Nanobody variants against the ParE protein of Duganella

The surface our binder covers has two parts: a beta strand with backbone groups free to form hydrogen bonds, and a pair of helices offering a mix of hydrophobic and polar side chains. It belongs to the plasmid stabilization system protein ParE from Duganella, and the binder is a 122-residue nanobody. Nothing here is measured: the structures and all effects on binding are a model's predictions.

Here is the target: MTKPYSINVTHRAAAQIQRLAAWWQLNRPAASDAVSIELERAFALLAISPNLGTFARNAKLAGVRRIHLAKIHHHLYYRVRADAVDVLALWHTSRGNAPPV

Here is the starting nanobody: DVQLVESGGGLVQPGGSLRLSCAASGFTVNSRHMGWFRQAPGKEREFIGAIIPNVDIAFYAVSVKGRFTISRDNSKNTLYLQMNSLRPEDTAVYYCAANAPDRTSLQEKDYWGQGTLVTVSS

In silico complex, binder last:
Amino acid sequence: MTKPYSINVTHRAAAQIQRLAAWWQLNRPAASDAVSIELERAFALLAISPNLGTFARNAKLAGVRRIHLAKIHHHLYYRVRADAVDVLALWHTSRGNAPPV
Amino acid sequence: DVQLVESGGGLVQPGGSLRLSCAASGFTVNSRHMGWFRQAPGKEREFIGAIIPNVDIAFYAVSVKGRFTISRDNSKNTLYLQMNSLRPEDTAVYYCAANAPDRTSLQEKDYWGQGTLVTVSS
Repeated sequence: MTKPYSINVTHRAAAQIQRLAAWWQLNRPAASDAVSIELERAFALLAISPNLGTFARNAKLAGVRRIHLAKIHHHLYYRVRADAVDVLALWHTSRGNAPPV
Repeated sequence: DVQLVESGGGLVQPGGSLRLSCAASGFTVNSRHMGWFRQAPGKEREFIGAIIPNVDIAFYAVSVKGRFTISRDNSKNTLYLQMNSLRPEDTAVYYCAANAPDRTSLQEKDYWGQGTLVTVSS
């Protein structure tokens, strides 16, 4: 069995997550746990299959990937290292540019 | 100085529930990556789950997902582990842990409590 990757959540990504979760709690109270459900699922997937995300074109750092979190309308941006995944940003799918990673 | 003190351990029957508490001092629980770990006799310390700063979003080990929940109470500066559907294999000393301020790992921690014993037995 392949050992799961470590997950690092950068301070920038954590702040973006906090802001979205606060927005969701205020504006979508009937689905107040949507952000946590989507991110918990995403972290579990990345720990096992980190290369499933597509490469994010035009990101500043080489090798940045993203996955689509459809229920919350965001992409999660991350980078894979030898035995770890760096979660870099949480970014709304309707924005025209990539996050500054 | 940073201090973490676990409580709430005890004897519980299989299928039961238990809530562990981790009282923190020297930092605010909301400001750090924090987590829970356990160590059964003769085994290495096992990661249970971690919670990220400023929001109640956590990542769990497969062995406990769906049964255990990590949360905070910022007014009491306390981290919790709610354990449901307990099994004999959950028997262990449970530890609360926290990152240093600039550490971002969900699984690697810098400060540790003394532990609280949970025994799940018929």

Numbering runs sequentially along each chain, with no antibody scheme. At the start, CDR3 lies along the strand, where the binder's T104 and L106 form backbone hydrogen bonds with target V9 and I7. H33 in CDR1 also bonds to the backbone of target V9, while CDR2 covers the helices. Each trial makes replacements in the best design so far, the incumbent, and is compared with it.

1. We begin with V55I/T104Y, which ranks worse than the start. In the incumbent, binder V55 rests against target Q18, and binder T104 lies over target V9 and T10. The variant cannot be placed reliably, so its contacts are unknown. Both side chains grow and crowding is possible, but we cannot tell at which site.

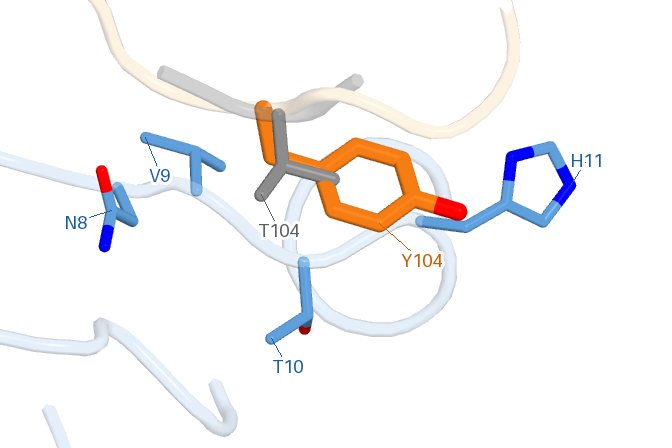
T104Y beside target N8, V9, T10 and H11, with the old side chain gray, the new one orange and target residues blue. Throughout, dashed lines are the polar contacts of just the one model drawn; a bond that most other predictions lack is treated as absent in the text.

2. Q107S, in CDR3, is predicted to diminish binding. The glutamine lies against target S6 and hydrogen-bonds to the backbone of target I7. We have no dependable geometry for the serine, but it may be too short to reach that backbone.

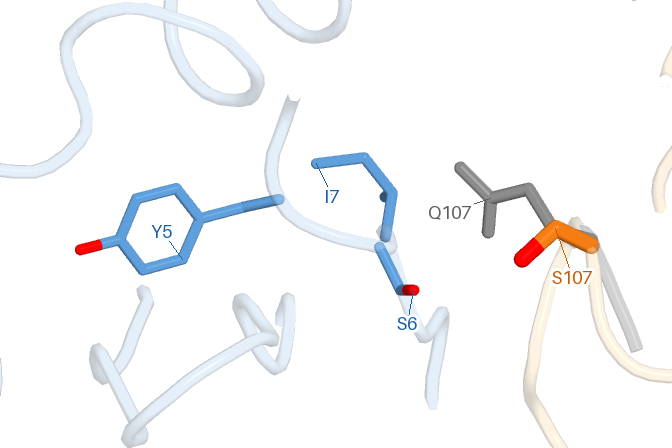
Q107S with target Y5, S6 and I7.

3. With N54D/V55Y/F59P, all in CDR2, the modelled interaction gets much weaker. Binder N54 and V55 normally meet target Q18, while binder F59 covers target F43 and A44. The variant's position is uncertain. Proline removes both an aromatic ring and a backbone NH, which makes it a suspect, though the new charge or the bulky tyrosine could also contribute.

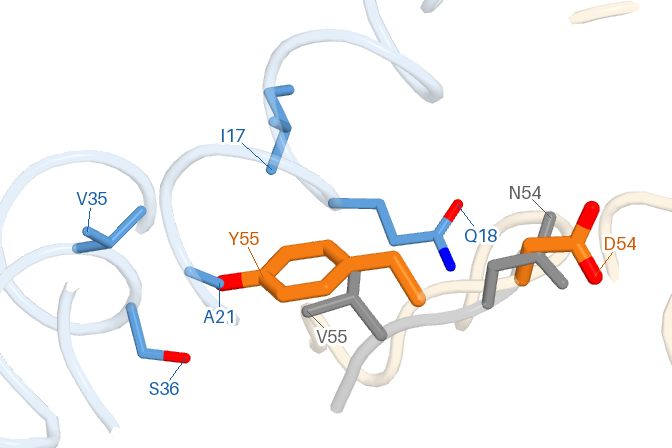
V55Y and N54D near target I17, Q18, A21, V35 and S36.

4. T104N on its own leaves predicted binding essentially unchanged. The asparagine keeps the backbone bond to target V9 and the contact with T10, reaches target N8, and hydrogen-bonds to target H11. Binder I52 also picks up target V9. Added contacts, then, need not raise a design's rank, and the start remains the incumbent.

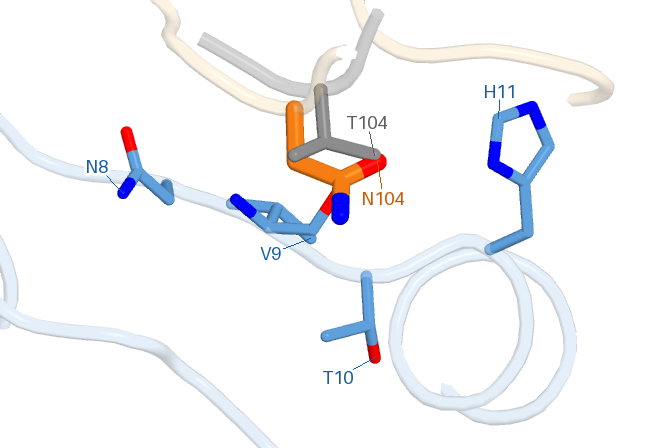
T104N alongside target N8 through H11.

5. The A58S/T104L variant is less likely to bind, by the model. Binder A58, in CDR2, only grazes target E40, whereas binder T104 pairs with the strand. Without a trustworthy structure for the variant, we cannot separate the effect of the added hydroxyl from that of the larger leucine.

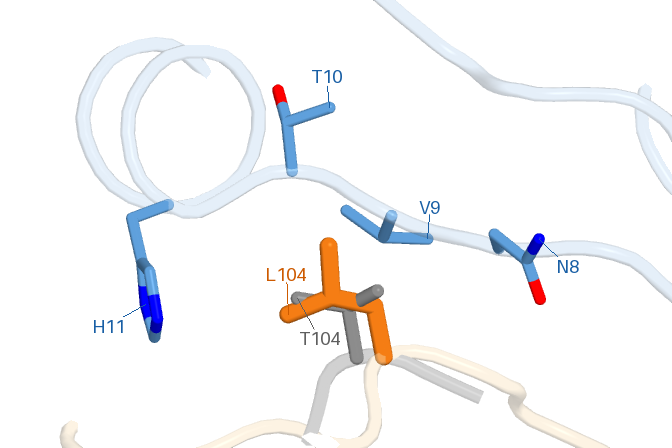
T104L with target N8, V9, T10 and H11.

6. Next comes V55I/D56Q/S105H, and predicted binding is reduced. In the incumbent, V55 touches target Q18, D56 has no lasting partner, and S105 brushes target I7 and N8. The new contacts are unresolved. V55I has now appeared in two lower-ranked variants, which raises suspicion, but each time it has company.

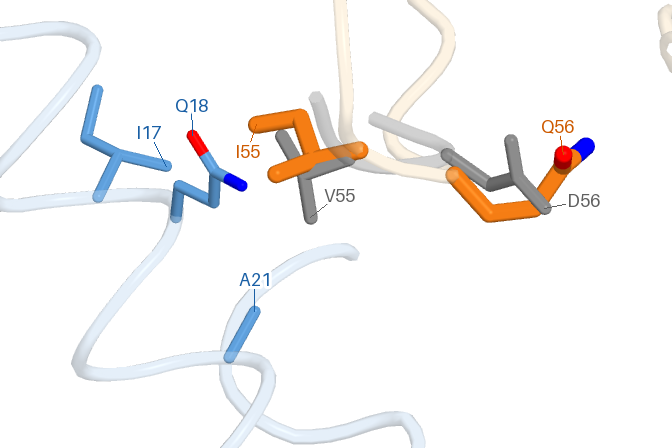
V55I and D56Q near target I17, Q18 and A21.

7. N99P/E108Y ranks far worse. Neither of these CDR3 residues holds a steady contact with the target in the incumbent, and the variant has no well-defined placement, so contacts do not explain the loss. One possibility is that the replacements disturb the loop shape needed to meet the strand.

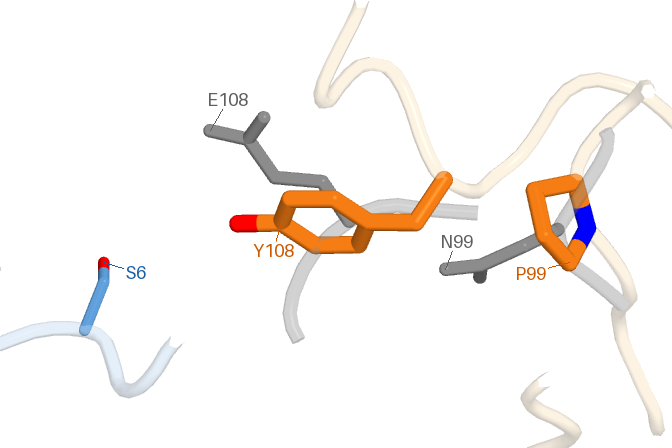
E108Y and N99P with target S6, the variant overlaid on the incumbent's pose.

8. T104I ranks about level with the incumbent and is not kept. Isoleucine preserves the backbone bond to target V9 and spreads across target N8 through H11, while binder F59 loses touch with target A44. Since threonine, asparagine and isoleucine fare alike, the backbone at this position probably matters more than side-chain polarity.

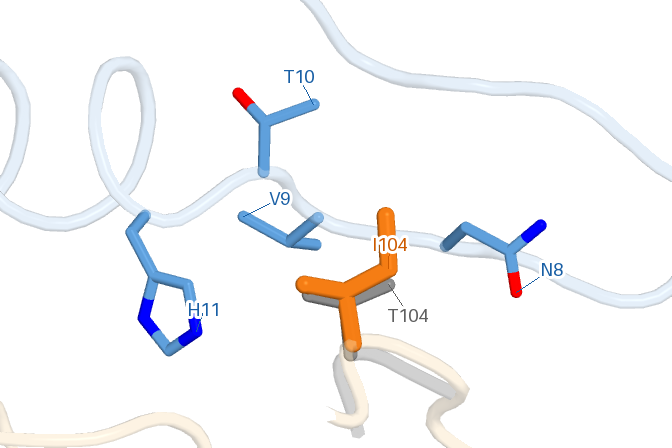
T104I next to target N8 through H11.

9. N54D/P101Y/L106I is predicted to diminish binding sharply. Beforehand, binder N54 meets target Q18, binder P101 skims target H11, and binder L106 nestles against target I7 and V9 while bonding to the I7 backbone. No reliable arrangement emerges afterward. N54D recurs from trial 3, but losing a rigid proline or reshaping the leucine could matter just as much.

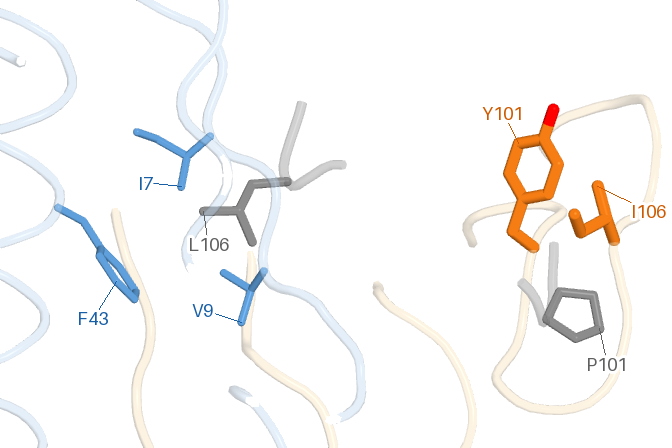
P101Y and L106I with target I7, V9 and F43, the variant overlaid on the incumbent's pose.

10. For N54R/L106I, the modelled interaction gets weaker. Again we cannot see what becomes of the contacts with target Q18, I7 and V9. Isoleucine branches closer to the backbone than leucine and may fit the strand less well. That would agree with trial 9, although position 54 changes in both.

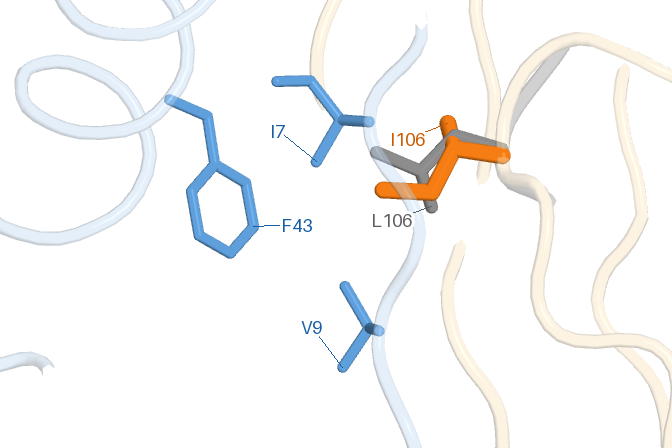
L106I beside target I7, V9 and F43.

11. Now take N54G, which improves predicted binding and becomes the incumbent. Where asparagine leans on target Q18, glycine hardly reaches it. Elsewhere, binder I52 gains contact with target V9, and the backbone of binder A58 hydrogen-bonds to target E40. Glycine allows backbone angles that other residues resist, so it plausibly lets CDR2 settle more comfortably against the target.

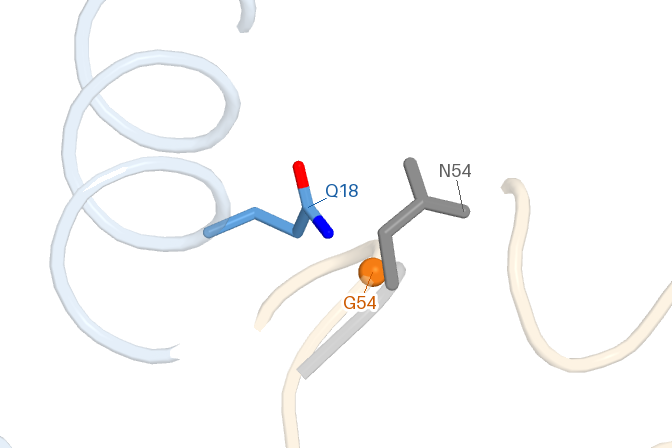
N54G with target Q18.

12. P53R/T104N ranks better, and both replacements carry forward. Proline at binder position 53 makes only glancing contact with target A14; arginine lies against target A14 and H11 and hydrogen-bonds to the histidine. Binder N104 keeps the threonine's strand contacts. Meanwhile, binder I52 trades target I17 for A14 and F43, and binder V55 takes up I17. Because T104N alone is neutral in trial 4, P53R is the likelier cause, though the background now differs.

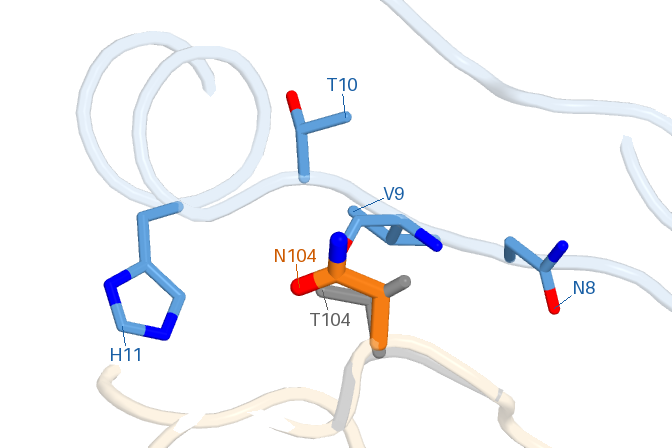
T104N among target N8, V9, T10 and H11.

13. With R53P/P101G, the nanobody is much less likely to bind, by the model. The returning proline gives up the hydrogen bond to target H11 and scarcely meets target A14, and binder I57 loses target L39. Binder G101 retains the backbone bond to H11 that P101 makes in the incumbent. The contacts therefore point to position 53, although a more flexible CDR3 may add to the cost.

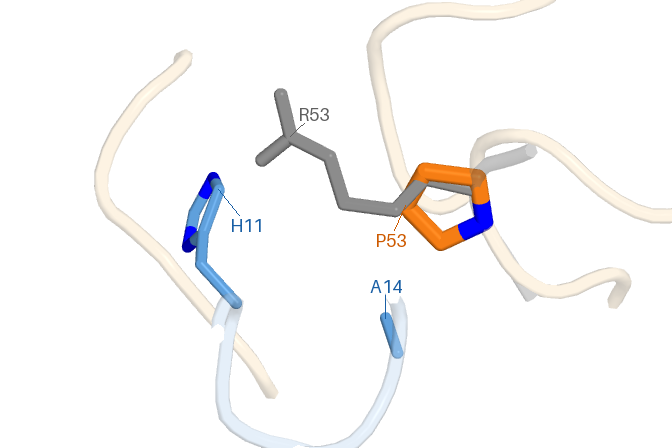
R53P with target H11 and A14.

14. R53E/V55T/F59M is predicted to boost binding, giving us a new incumbent. Glutamate still hydrogen-bonds to target H11 and touches A14, despite the reversed charge. Threonine keeps valine's contacts with target I17 and Q18, and its hydroxyl may suit that partly polar spot. Methionine holds on to target I7 and F43 but drops the phenylalanine's contacts with A44 and A47; perhaps a flexible chain fits more easily. The gain belongs to the set, and the contacts single out no member.

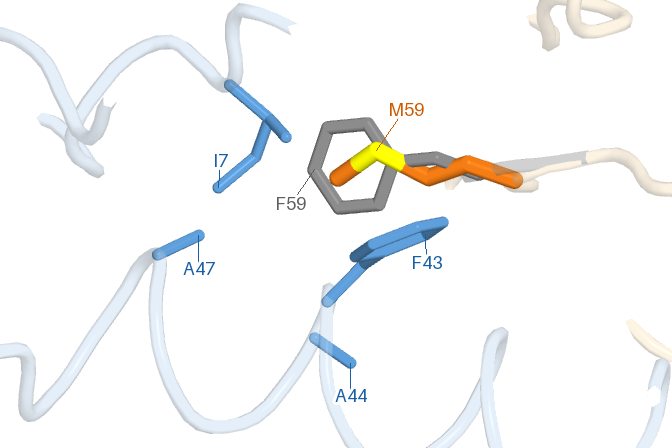
F59M near target I7, F43, A44 and A47.

15. After D102S, predicted binding is about the same. This CDR3 aspartate only brushes target H11, and the serine has no persistent contact. The position seems to contribute little to the interface, and the incumbent keeps D102.

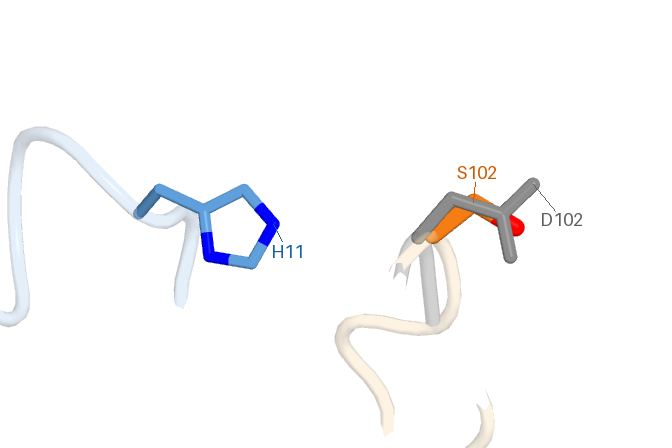
D102S with target H11.

16. Q107D makes the modelled interaction weaker. Aspartate stays against target S6 and forms a hydrogen bond with it, but the glutamine's bond to the backbone of target I7 disappears. Together with Q107S in trial 2, this suggests that the site depends on glutamine's length and amide group.

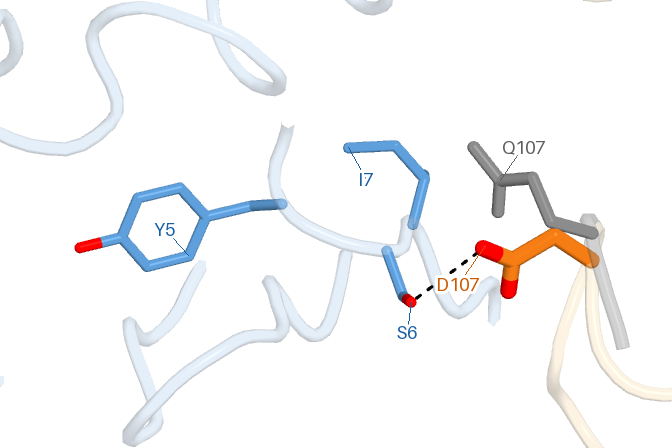
Q107D beside target Y5, S6 and I7.

17. E53R/R103T/N104V ranks about the same, so the incumbent stays. Arginine, like glutamate, bonds to target H11 and touches A14. Binder T103 grazes target H11, whereas R103 has no steady partner, and binder V104 reproduces the asparagine's contacts along the strand. Unless opposing effects cancel, hydrogen bonding at position 53 appears to count for more than the sign of the charge.

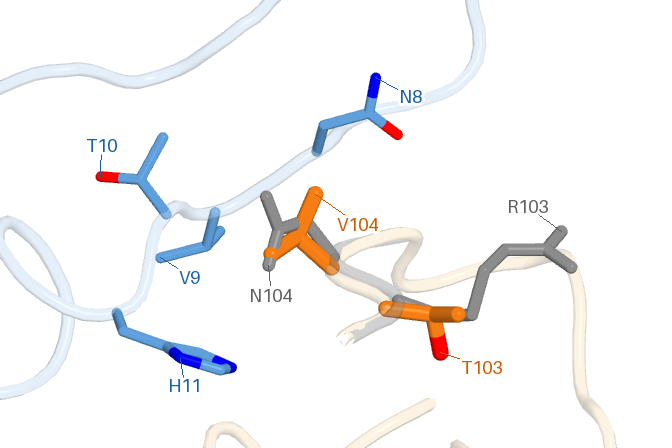
N104V and R103T with target N8 through H11.

18. With I57T/M59F/N104T, predicted binding is greatly reduced. In the incumbent, I57 sits against target V35, S36 and L39, M59 against target I7 and F43, and N104 along the strand. The variant cannot be positioned with confidence. F59 and T104 both occur in earlier incumbents, so suspicion falls on I57T, which puts a smaller, polar group on a largely hydrophobic patch. It is not tested alone, however, and the reversions may share the blame.

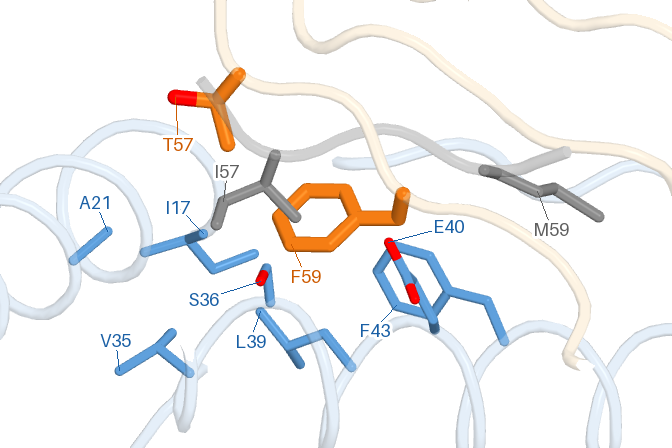
M59F and I57T near target I17, V35, S36, L39, E40 and F43.

The best design overall is the one from trial 14. It differs from the start by P53E/N54G/V55T/F59M/T104N, ranks far better, and has a confidently predicted interface.

Here is its sequence: DVQLVESGGGLVQPGGSLRLSCAASGFTVNSRHMGWFRQAPGKEREFIGAIIEGTDIAMYAVSVKGRFTISRDNSKNTLYLQMNSLRPEDTAVYYCAANAPDRNSLQEKDYWGQGTLVTVSS

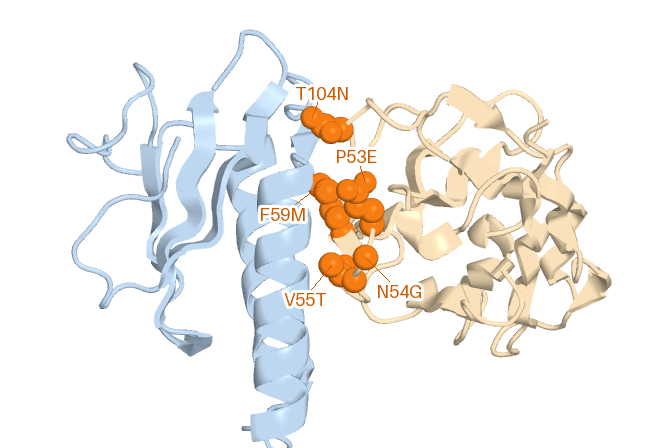
The whole final complex, with the target pale blue, the binder pale orange and the side chains that differ from the start as orange spheres.

So what does this target want? Along its strand, the predictions favor backbone pairing, from binder position 104 to target V9 and from binder L106 to target I7, supported by hydrogen bonds from the binder's H33 and Q107. Glutamine is preferred at 107, and leucine is the safer choice at 106. Position 104 accepts threonine, asparagine, isoleucine and apparently valine; leucine and tyrosine appear there only in lower-ranked combinations.

Over the helices, the predictions favor glycine at binder position 54, the only gain isolated by a single replacement, and a side chain at 53, glutamate or arginine, that can hydrogen-bond to target H11. The binder's hydrophobic I52, I57 and M59 cover the region around target V9, V35, L39 and F43, with the compact binder T55 beside target I17 and Q18.

The model disfavors shortening binder Q107 to serine or aspartate. With less certainty, since the evidence comes from combined replacements, it also argues against proline at binder positions 53, 59 or 99, aspartate at 54, larger side chains at 55, threonine at 57, and giving up P101.